Scientist: This site on the HAD domain-containing protein from Arthrobacter mixes exposed leucines and aromatic rings with acidic side chains. How does a nanobody cover the greasy parts while accommodating the charges beside them? Here are the sequences, numbered sequentially rather than by an antibody scheme.

Target: MRKVSLYLDVDGVLCPFGAAGVTDWGTRWRMSNAGLLEVAYAGELVESLNTLSRTPGLRCVWLTSWEEMAPEYLCPAIGLAGREWPVLASSGPAGGEGWWKLRALQRDLEETAPDRAVWIDDQL

Starting nanobody: QVQLQESGGGLVQAGGSLRLSCAASGNTDGIKYMGWYRQAPGKEREFVAGIMRHHTYYADSVKGRFTISRDNAKNTVYLQMNSLKPEDTAVYYCAAADFKEKKPYWGQGTQVTVSS

Structure prediction before any mutation:
Amino acid sequence: MRKVSLYLDVDGVLCPFGAAGVTDWGTRWRMSNAGLLEVAYAGELVESLNTLSRTPGLRCVWLTSWEEMAPEYLCPAIGLAGREWPVLASSGPAGGEGWWKLRALQRDLEETAPDRAVWIDDQL
Amino acid sequence: QVQLQESGGGLVQAGGSLRLSCAASGNTDGIKYMGWYRQAPGKEREFVAGIMRHHTYYADSVKGRFTISRDNAKNTVYLQMNSLKPEDTAVYYCAAADFKEKKPYWGQGTQVTVSS
């Protein structure tokens, strides 16, 4: 079976904060409180991700500044079935600078060796 | 245990500026998010600005006027408030999220009053 790892960010991907605004994300936005942050999200995107996450051979992984707050607060707030997804954090040797996502990604790829990797982040 | 102490509030005329500070003390090694919230009389507390790592978040009503920044060495977050309006009058609260304990901490608030 082909192994695919999907690395997913929150800000600008699941929950828009940038110049693209809510009008670029389809029909209607929903608002929810995810701990200390109120987030906007598209229900259709969440439903699509929930369906996609059931794909055999697909491993979904949080690669986001939200870290453990994504499964803990975001997932229940928007109905995303990502509570059990692994979380990559900045506790590696590189520290908390802008390179931390790339280094965390590289470390995970070395450890898990998927056949393919997809990285979804609005700041690539 | 984390304690948050706000400072820098006060009275300022419309169009003026203020800089709020919030210092975190105690066991802060799990604190990765800090933010500012405000509550005007008779209104619910609302989000103003937040910072998580290098990502900054702003309410639409303050974008372009307010800037959040963080000094990790001092465990302190700042809110630079420019072009202040009477509508910005509120008690401003600092909040922090502890990612290890998965719980928020709140400060006691600092009053900002913008006169016309």

Colleague: All the structures and outcomes here are computed, with each design judged at its predicted interface, and none is measured. Each mutant is compared with the parent sequence, the best design up to that point.

Scientist: What does the swap K32R do in the nanobody's CDR1?

Colleague: It is predicted to weaken binding. K32 lies against the target's E67 and forms a salt bridge with it. Arginine keeps the charge, but this mutant has no reliable pose, so the cause is unclear.

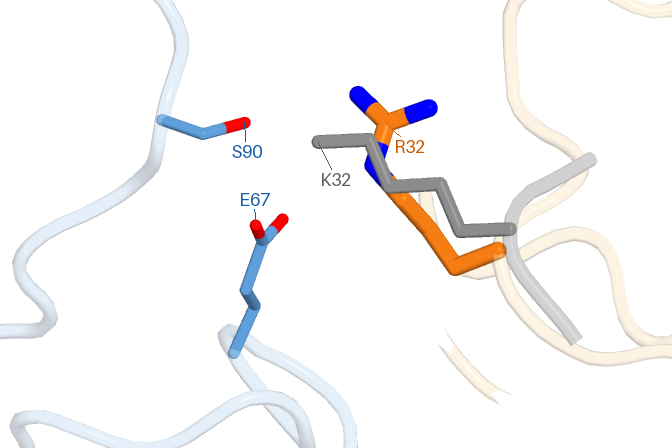
K32R laid onto the earlier pose near target E67 and S90, with the old side chain gray, the new one orange and target residues blue. These views use one predicted model apiece and draw its polar contacts as dashes; the text follows the consensus of the predictions, so the two can differ.

Scientist: And Y57F, in CDR2?

Colleague: Predicted affinity decreases. Y57 hydrogen-bonds to the target's D11 and rests against D11, F17 and L37. Phenylalanine lacks the hydroxyl, which plausibly matters beside an aspartate, though the mutant's placement is too uncertain to confirm that.

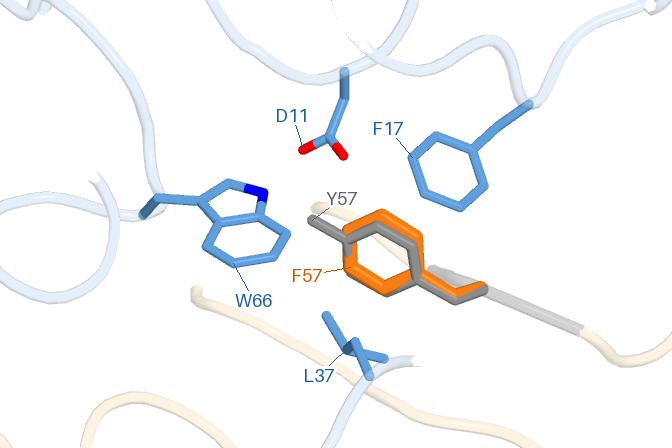
Y57F laid onto the earlier pose, with target D11, F17, L37 and W66.

Scientist: What about H55K in CDR2 together with F99Y in CDR3?

Colleague: That is a large predicted gain. H55 only grazes the target, whereas K55 reaches its D11 and forms a salt bridge. F99 lies on target W66, E67 and M69, while Y99 sits against E68. The whole pose shifts, giving the binder's K32 a salt bridge to E68 and bringing its H54 against target W100. Pairing lysine with aspartate probably helps, but neither swap can be credited alone. Both enter the parent sequence.

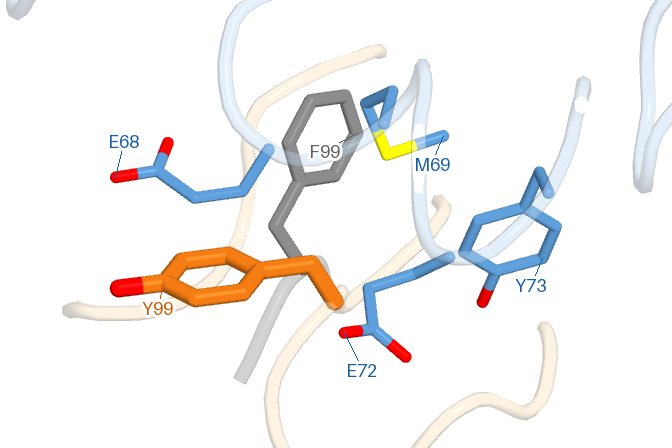
F99Y with the old binder laid onto the new pose, beside target E68, M69, E72 and Y73.

Scientist: How does D98E fare in CDR3?

Colleague: It is predicted to weaken binding. Both residues hydrogen-bond through their backbone to the target's Y73. However, the binder's K102 loses its salt bridge to E72, and its K103 loses a backbone bond to Y73. The longer side chain may disturb the loop.

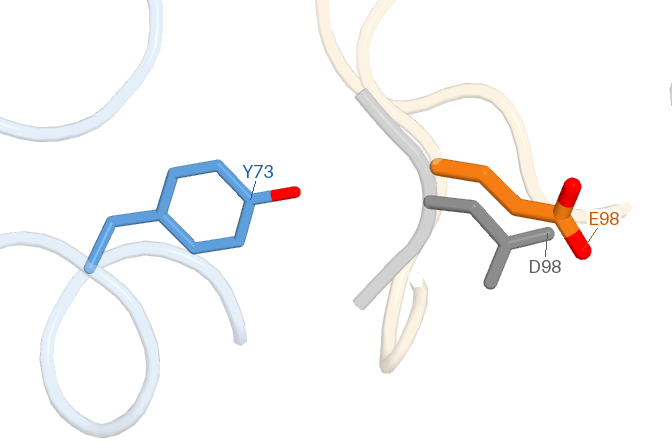
D98E beside target Y73.

Scientist: What happens with Y57P?

Colleague: The result is a predicted loss. In this pose Y57 hydrogen-bonds to target D11 and W66 and touches F17, while proline makes no lasting contact. As with phenylalanine, the missing hydroxyl may contribute, and here the aromatic ring goes too.

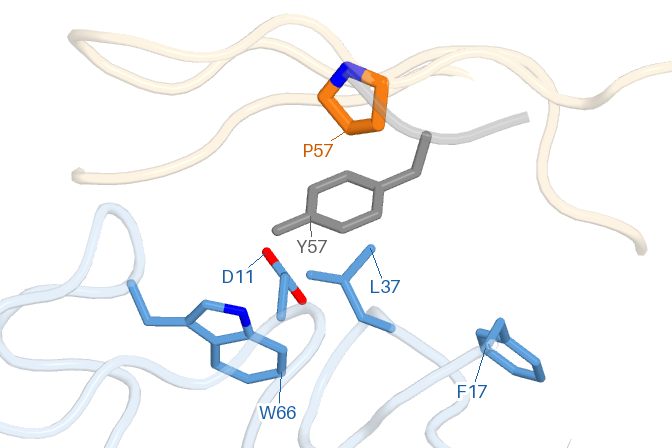
Y57P with target D11, F17, L37 and W66.

Scientist: Suppose we combine H54N in CDR2 with K103M in CDR3.

Colleague: Predicted affinity decreases sharply. H54 hydrogen-bonds to target S90 and nestles against A94, E97 and W100, while K103's backbone binds Y73. Neither replacement holds a steady contact, and the binder's K102 loses its bridge to E72. Two separate regions suffer, so the blame cannot be divided.

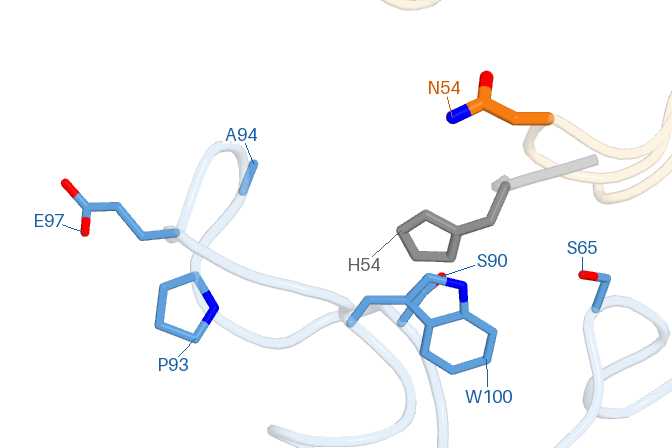
H54N near target S90, A94, E97 and W100.

Scientist: What does A97Y do in CDR3?

Colleague: It gives a predicted loss. Alanine touches the target's M69, and tyrosine extends to L36 and Y73 as well. But the binder's K32 loses its hold on E68 and M69, and its Y57 no longer bonds to W66. The ring seems to win its contacts by displacing others.

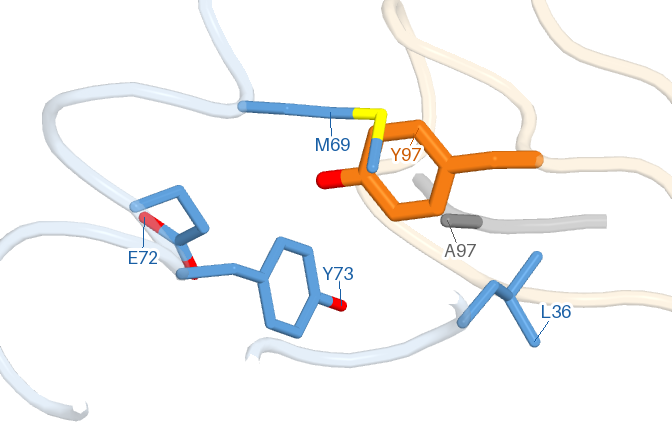
A97Y among target L36, M69, E72 and Y73.

Scientist: And K103R?

Colleague: Predicted affinity is essentially unchanged. Either residue bonds to the target's Y73 through its backbone, which may explain why one long, positive side chain can stand in for another. The parent sequence keeps lysine.

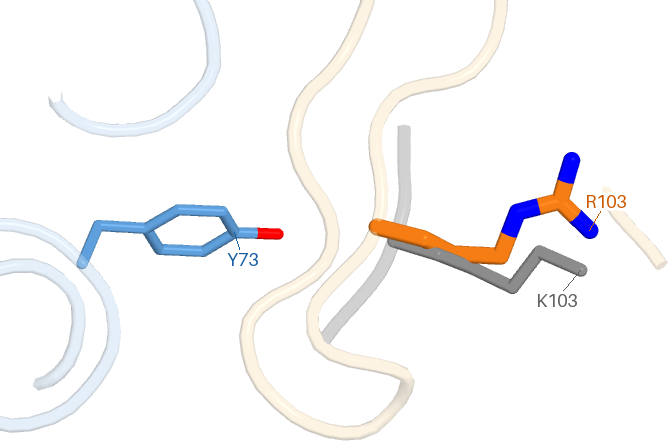
K103R beside target Y73.

Scientist: What does K32R do in the current parent sequence?

Colleague: Here it is predicted to strengthen binding. K32 bridges to target E67 and E68. R32 keeps the E68 bridge and the contact with M69, while the binder's R53 takes over E67. Giving each glutamate its own arginine may suit the shifted pose, which could explain why this swap fares differently in the starting design. R32 is carried forward.

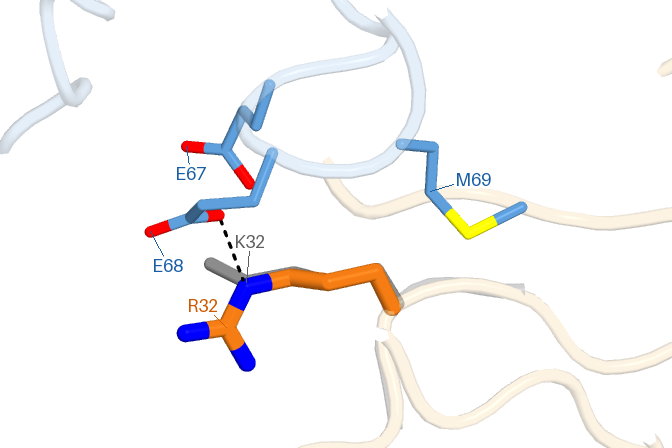
K32R with target E67, E68 and M69.

Scientist: Next door in CDR1, what about Y33N?

Colleague: That brings a large predicted loss. Y33 covers the target's L36 and L37, whereas asparagine reaches only L36, and the binder's framework W106 also comes away from L36. A small polar amide is probably poor cover for these leucines.

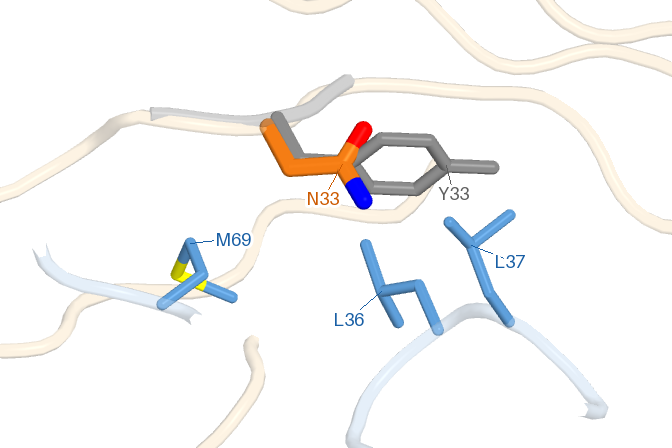
Y33N with target L36, L37 and M69.

Scientist: How do M52I and R53L fare together in CDR2?

Colleague: They are predicted to weaken binding greatly. Isoleucine still meets the target's W66, as methionine does. R53, though, bridges to E67 and hydrogen-bonds to S90 and the G95 backbone, while leucine merely rests on S65 and W100. The binder's K55 also loses its bridge to D11. Losing these polar links is a likely cause, although the swaps are not separated.

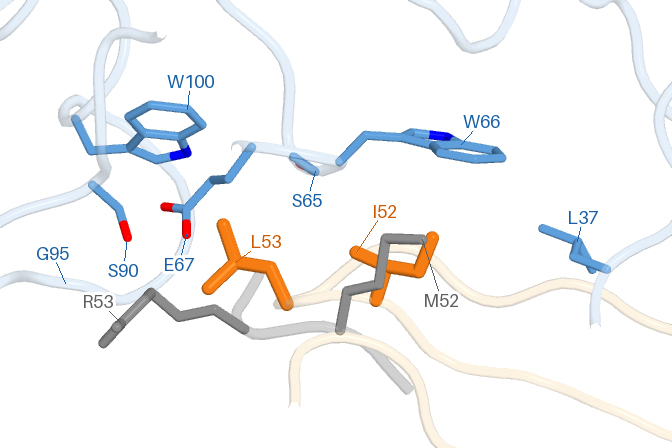
R53L and M52I near target S65, W66, E67, S90, G95 and W100.

Scientist: Back in CDR3, what about Y99R?

Colleague: Predicted affinity decreases steeply. Y99 lies across the target's E68 and E72. Arginine touches only E68 and forms no salt bridge, so nearby acids do not guarantee that a positive charge finds a partner.

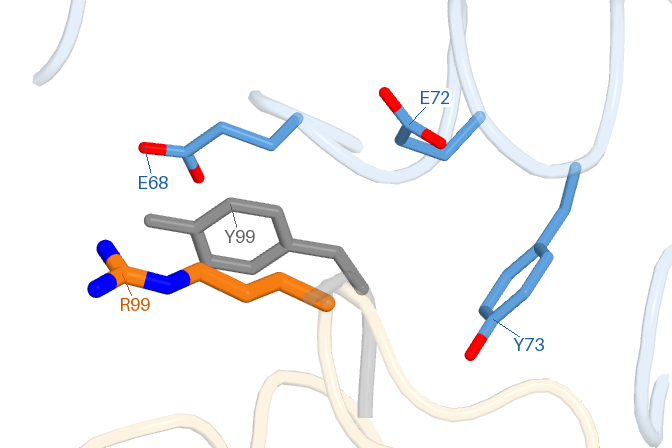
Y99R with target E68, E72 and Y73.

Scientist: And Y99I at the same position?

Colleague: It leaves predicted affinity about the same. Isoleucine also touches only E68, so losing the E72 contact cannot by itself explain the arginine result. This position may simply prefer an uncharged side chain that packs well. Y99 stays.

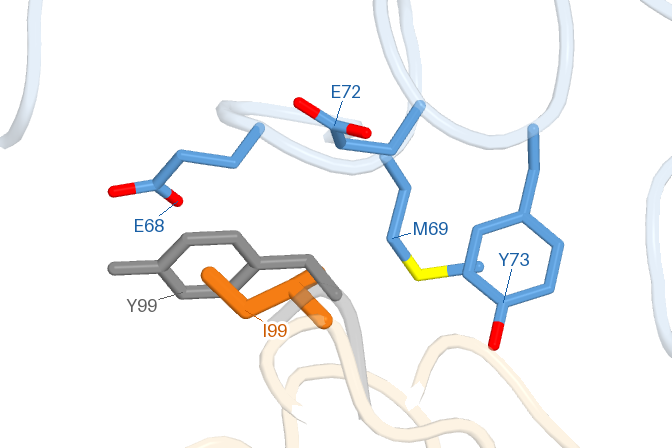
Y99I with target E68, M69, E72 and Y73.

Scientist: What does R53Y do on its own?

Colleague: It causes a large predicted loss. Tyrosine leans on target S90 and hydrogen-bonds to the G92 backbone, but gives up arginine's links to E67, S90 and G95. Together with the leucine mutant, this suggests that the spot suits a long, charged hydrogen-bond donor.

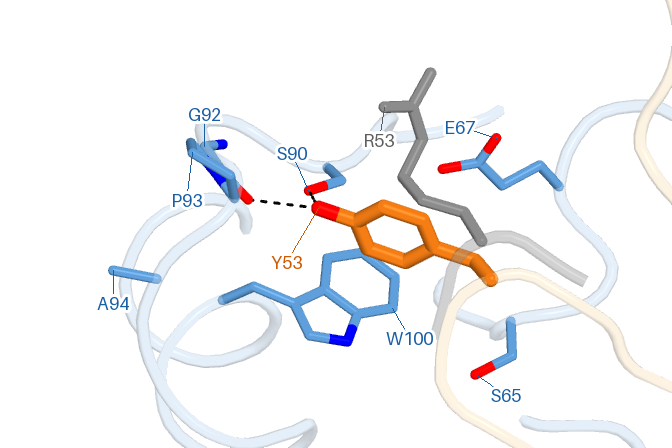
R53Y near target E67, S90, G92 and A94.

Scientist: What about M52Y paired with H54A?

Colleague: The pair is predicted to weaken binding severely, and no trustworthy pose emerges. In the parent sequence, M52 touches target W66, and H54 meets S90 and W100. Tyrosine might crowd the first spot and alanine leave the second empty, but both ideas are speculation.

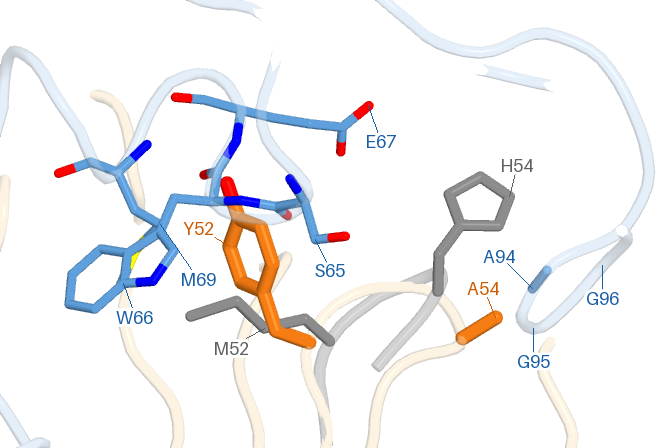
M52Y and H54A laid onto the earlier pose, near target S65, W66, E67 and M69.

Scientist: How does D98I compare with the parent sequence?

Colleague: Predicted affinity decreases markedly. The backbone bond to the target's Y73 gives way to a faint touch, and the binder's A97 leaves M69. Since glutamate also fares worse here, the short aspartate may help shape CDR3.

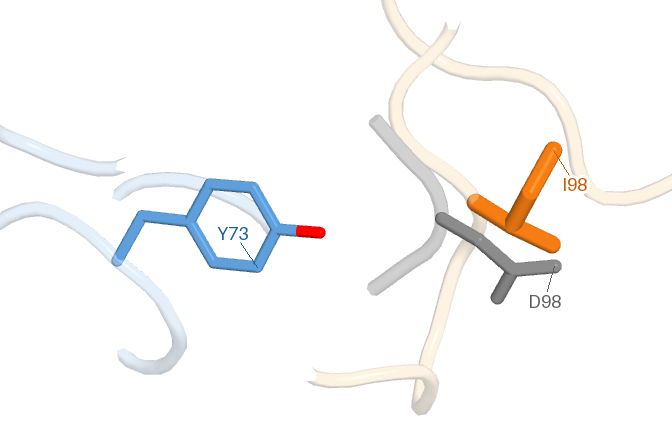
D98I beside target Y73.

Scientist: And R32L with A95S in CDR3?

Colleague: Together they give a large predicted loss. Leucine still touches target E68 and M69 but cannot form arginine's salt bridge. Serine still touches L36, but puts a hydroxyl where alanine offers a purely nonpolar surface. Either mismatch could contribute.

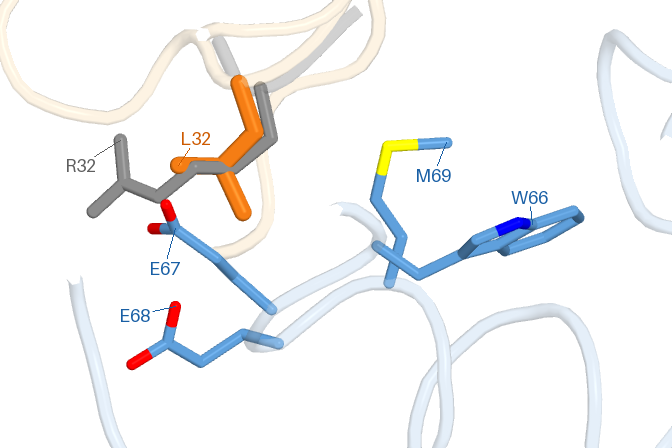
R32L with target W66, E67, E68 and M69.

Scientist: What do Y99F and P104A do together in CDR3?

Colleague: They are predicted to weaken binding substantially. Phenylalanine keeps the contacts with target E68 and E72, and alanine, like proline, touches L36, while the binder's A97 moves from M69 to L36. That explains little. Because position 99 tolerates isoleucine, shrinking residue 104 is a reasonable suspect, but only a suspect.

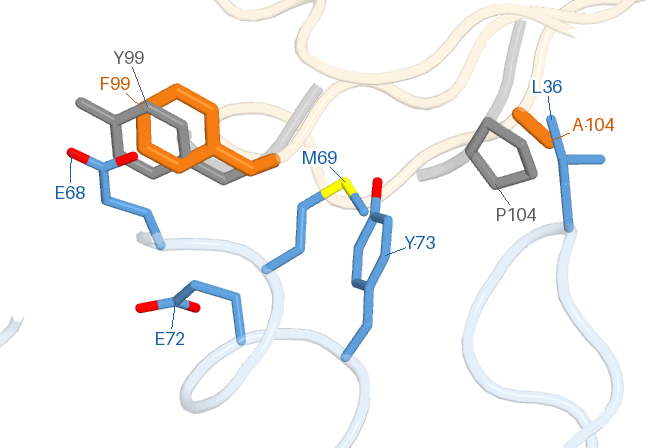
Y99F and P104A with target L36, E68, M69, E72 and Y73.

Scientist: What about P104I?

Colleague: Predicted affinity increases. Proline touches only the target's L36, whereas isoleucine also reaches G35 and Y73. The branched hydrocarbon probably fills that space better, enough to outweigh the lost hydrogen bond between the binder's R53 and target S90. This swap is kept.

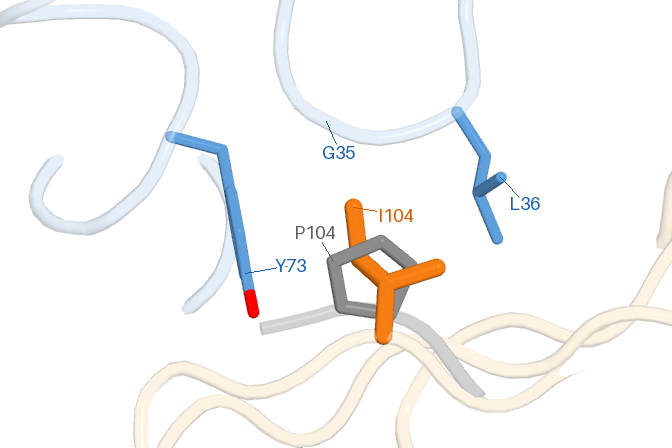
P104I with target G35, L36 and Y73.

Scientist: Which design comes out best overall?

Colleague: The one carrying K32R, H55K, F99Y and P104I. Its interface is modelled with confidence, and it is predicted to bind far more strongly than the starting nanobody.

Its sequence is: QVQLQESGGGLVQAGGSLRLSCAASGNTDGIRYMGWYRQAPGKEREFVAGIMRHKTYYADSVKGRFTISRDNAKNTVYLQMNSLKPEDTAVYYCAAADYKEKKIYWGQGTQVTVSS

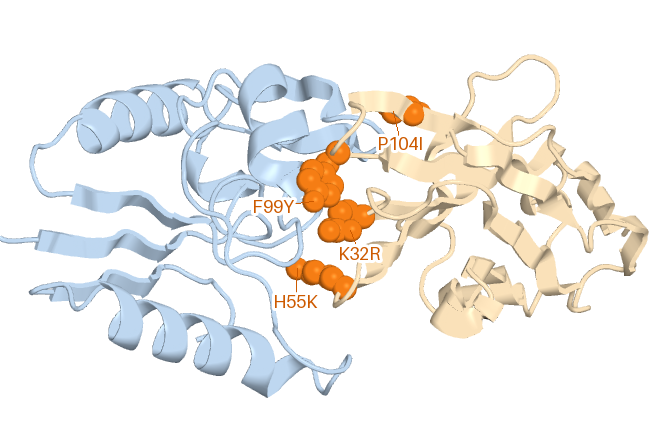
The final complex, with the target pale blue, the binder pale orange and the side chains that differ from the start as orange spheres.

Scientist: So what does this target want from a binder?

Colleague: The predictions favor nonpolar cover for the target's L36 and L37, supplied by the binder's Y33, A95 and I104 along with framework Y37, F47 and W106. Around that patch they favor positive side chains with definite partners: binder R32 with target E68, R53 with E67, K55 with D11 and K102 with E72. They also favor a tyrosine at binder position 57 to bond with D11 and W66, a histidine at 54 against S90 and W100, and an aspartate at 98, whose backbone meets Y73. Position 99 accepts tyrosine or isoleucine, and 103 accepts lysine or arginine.

They disfavor a small polar residue at 33, a bulky ring at 97, arginine at 99 and uncharged replacements at 53. Extra contacts appear worthwhile only when the rest of the interface stays largely in place, and a swap's predicted value can change when the pose does.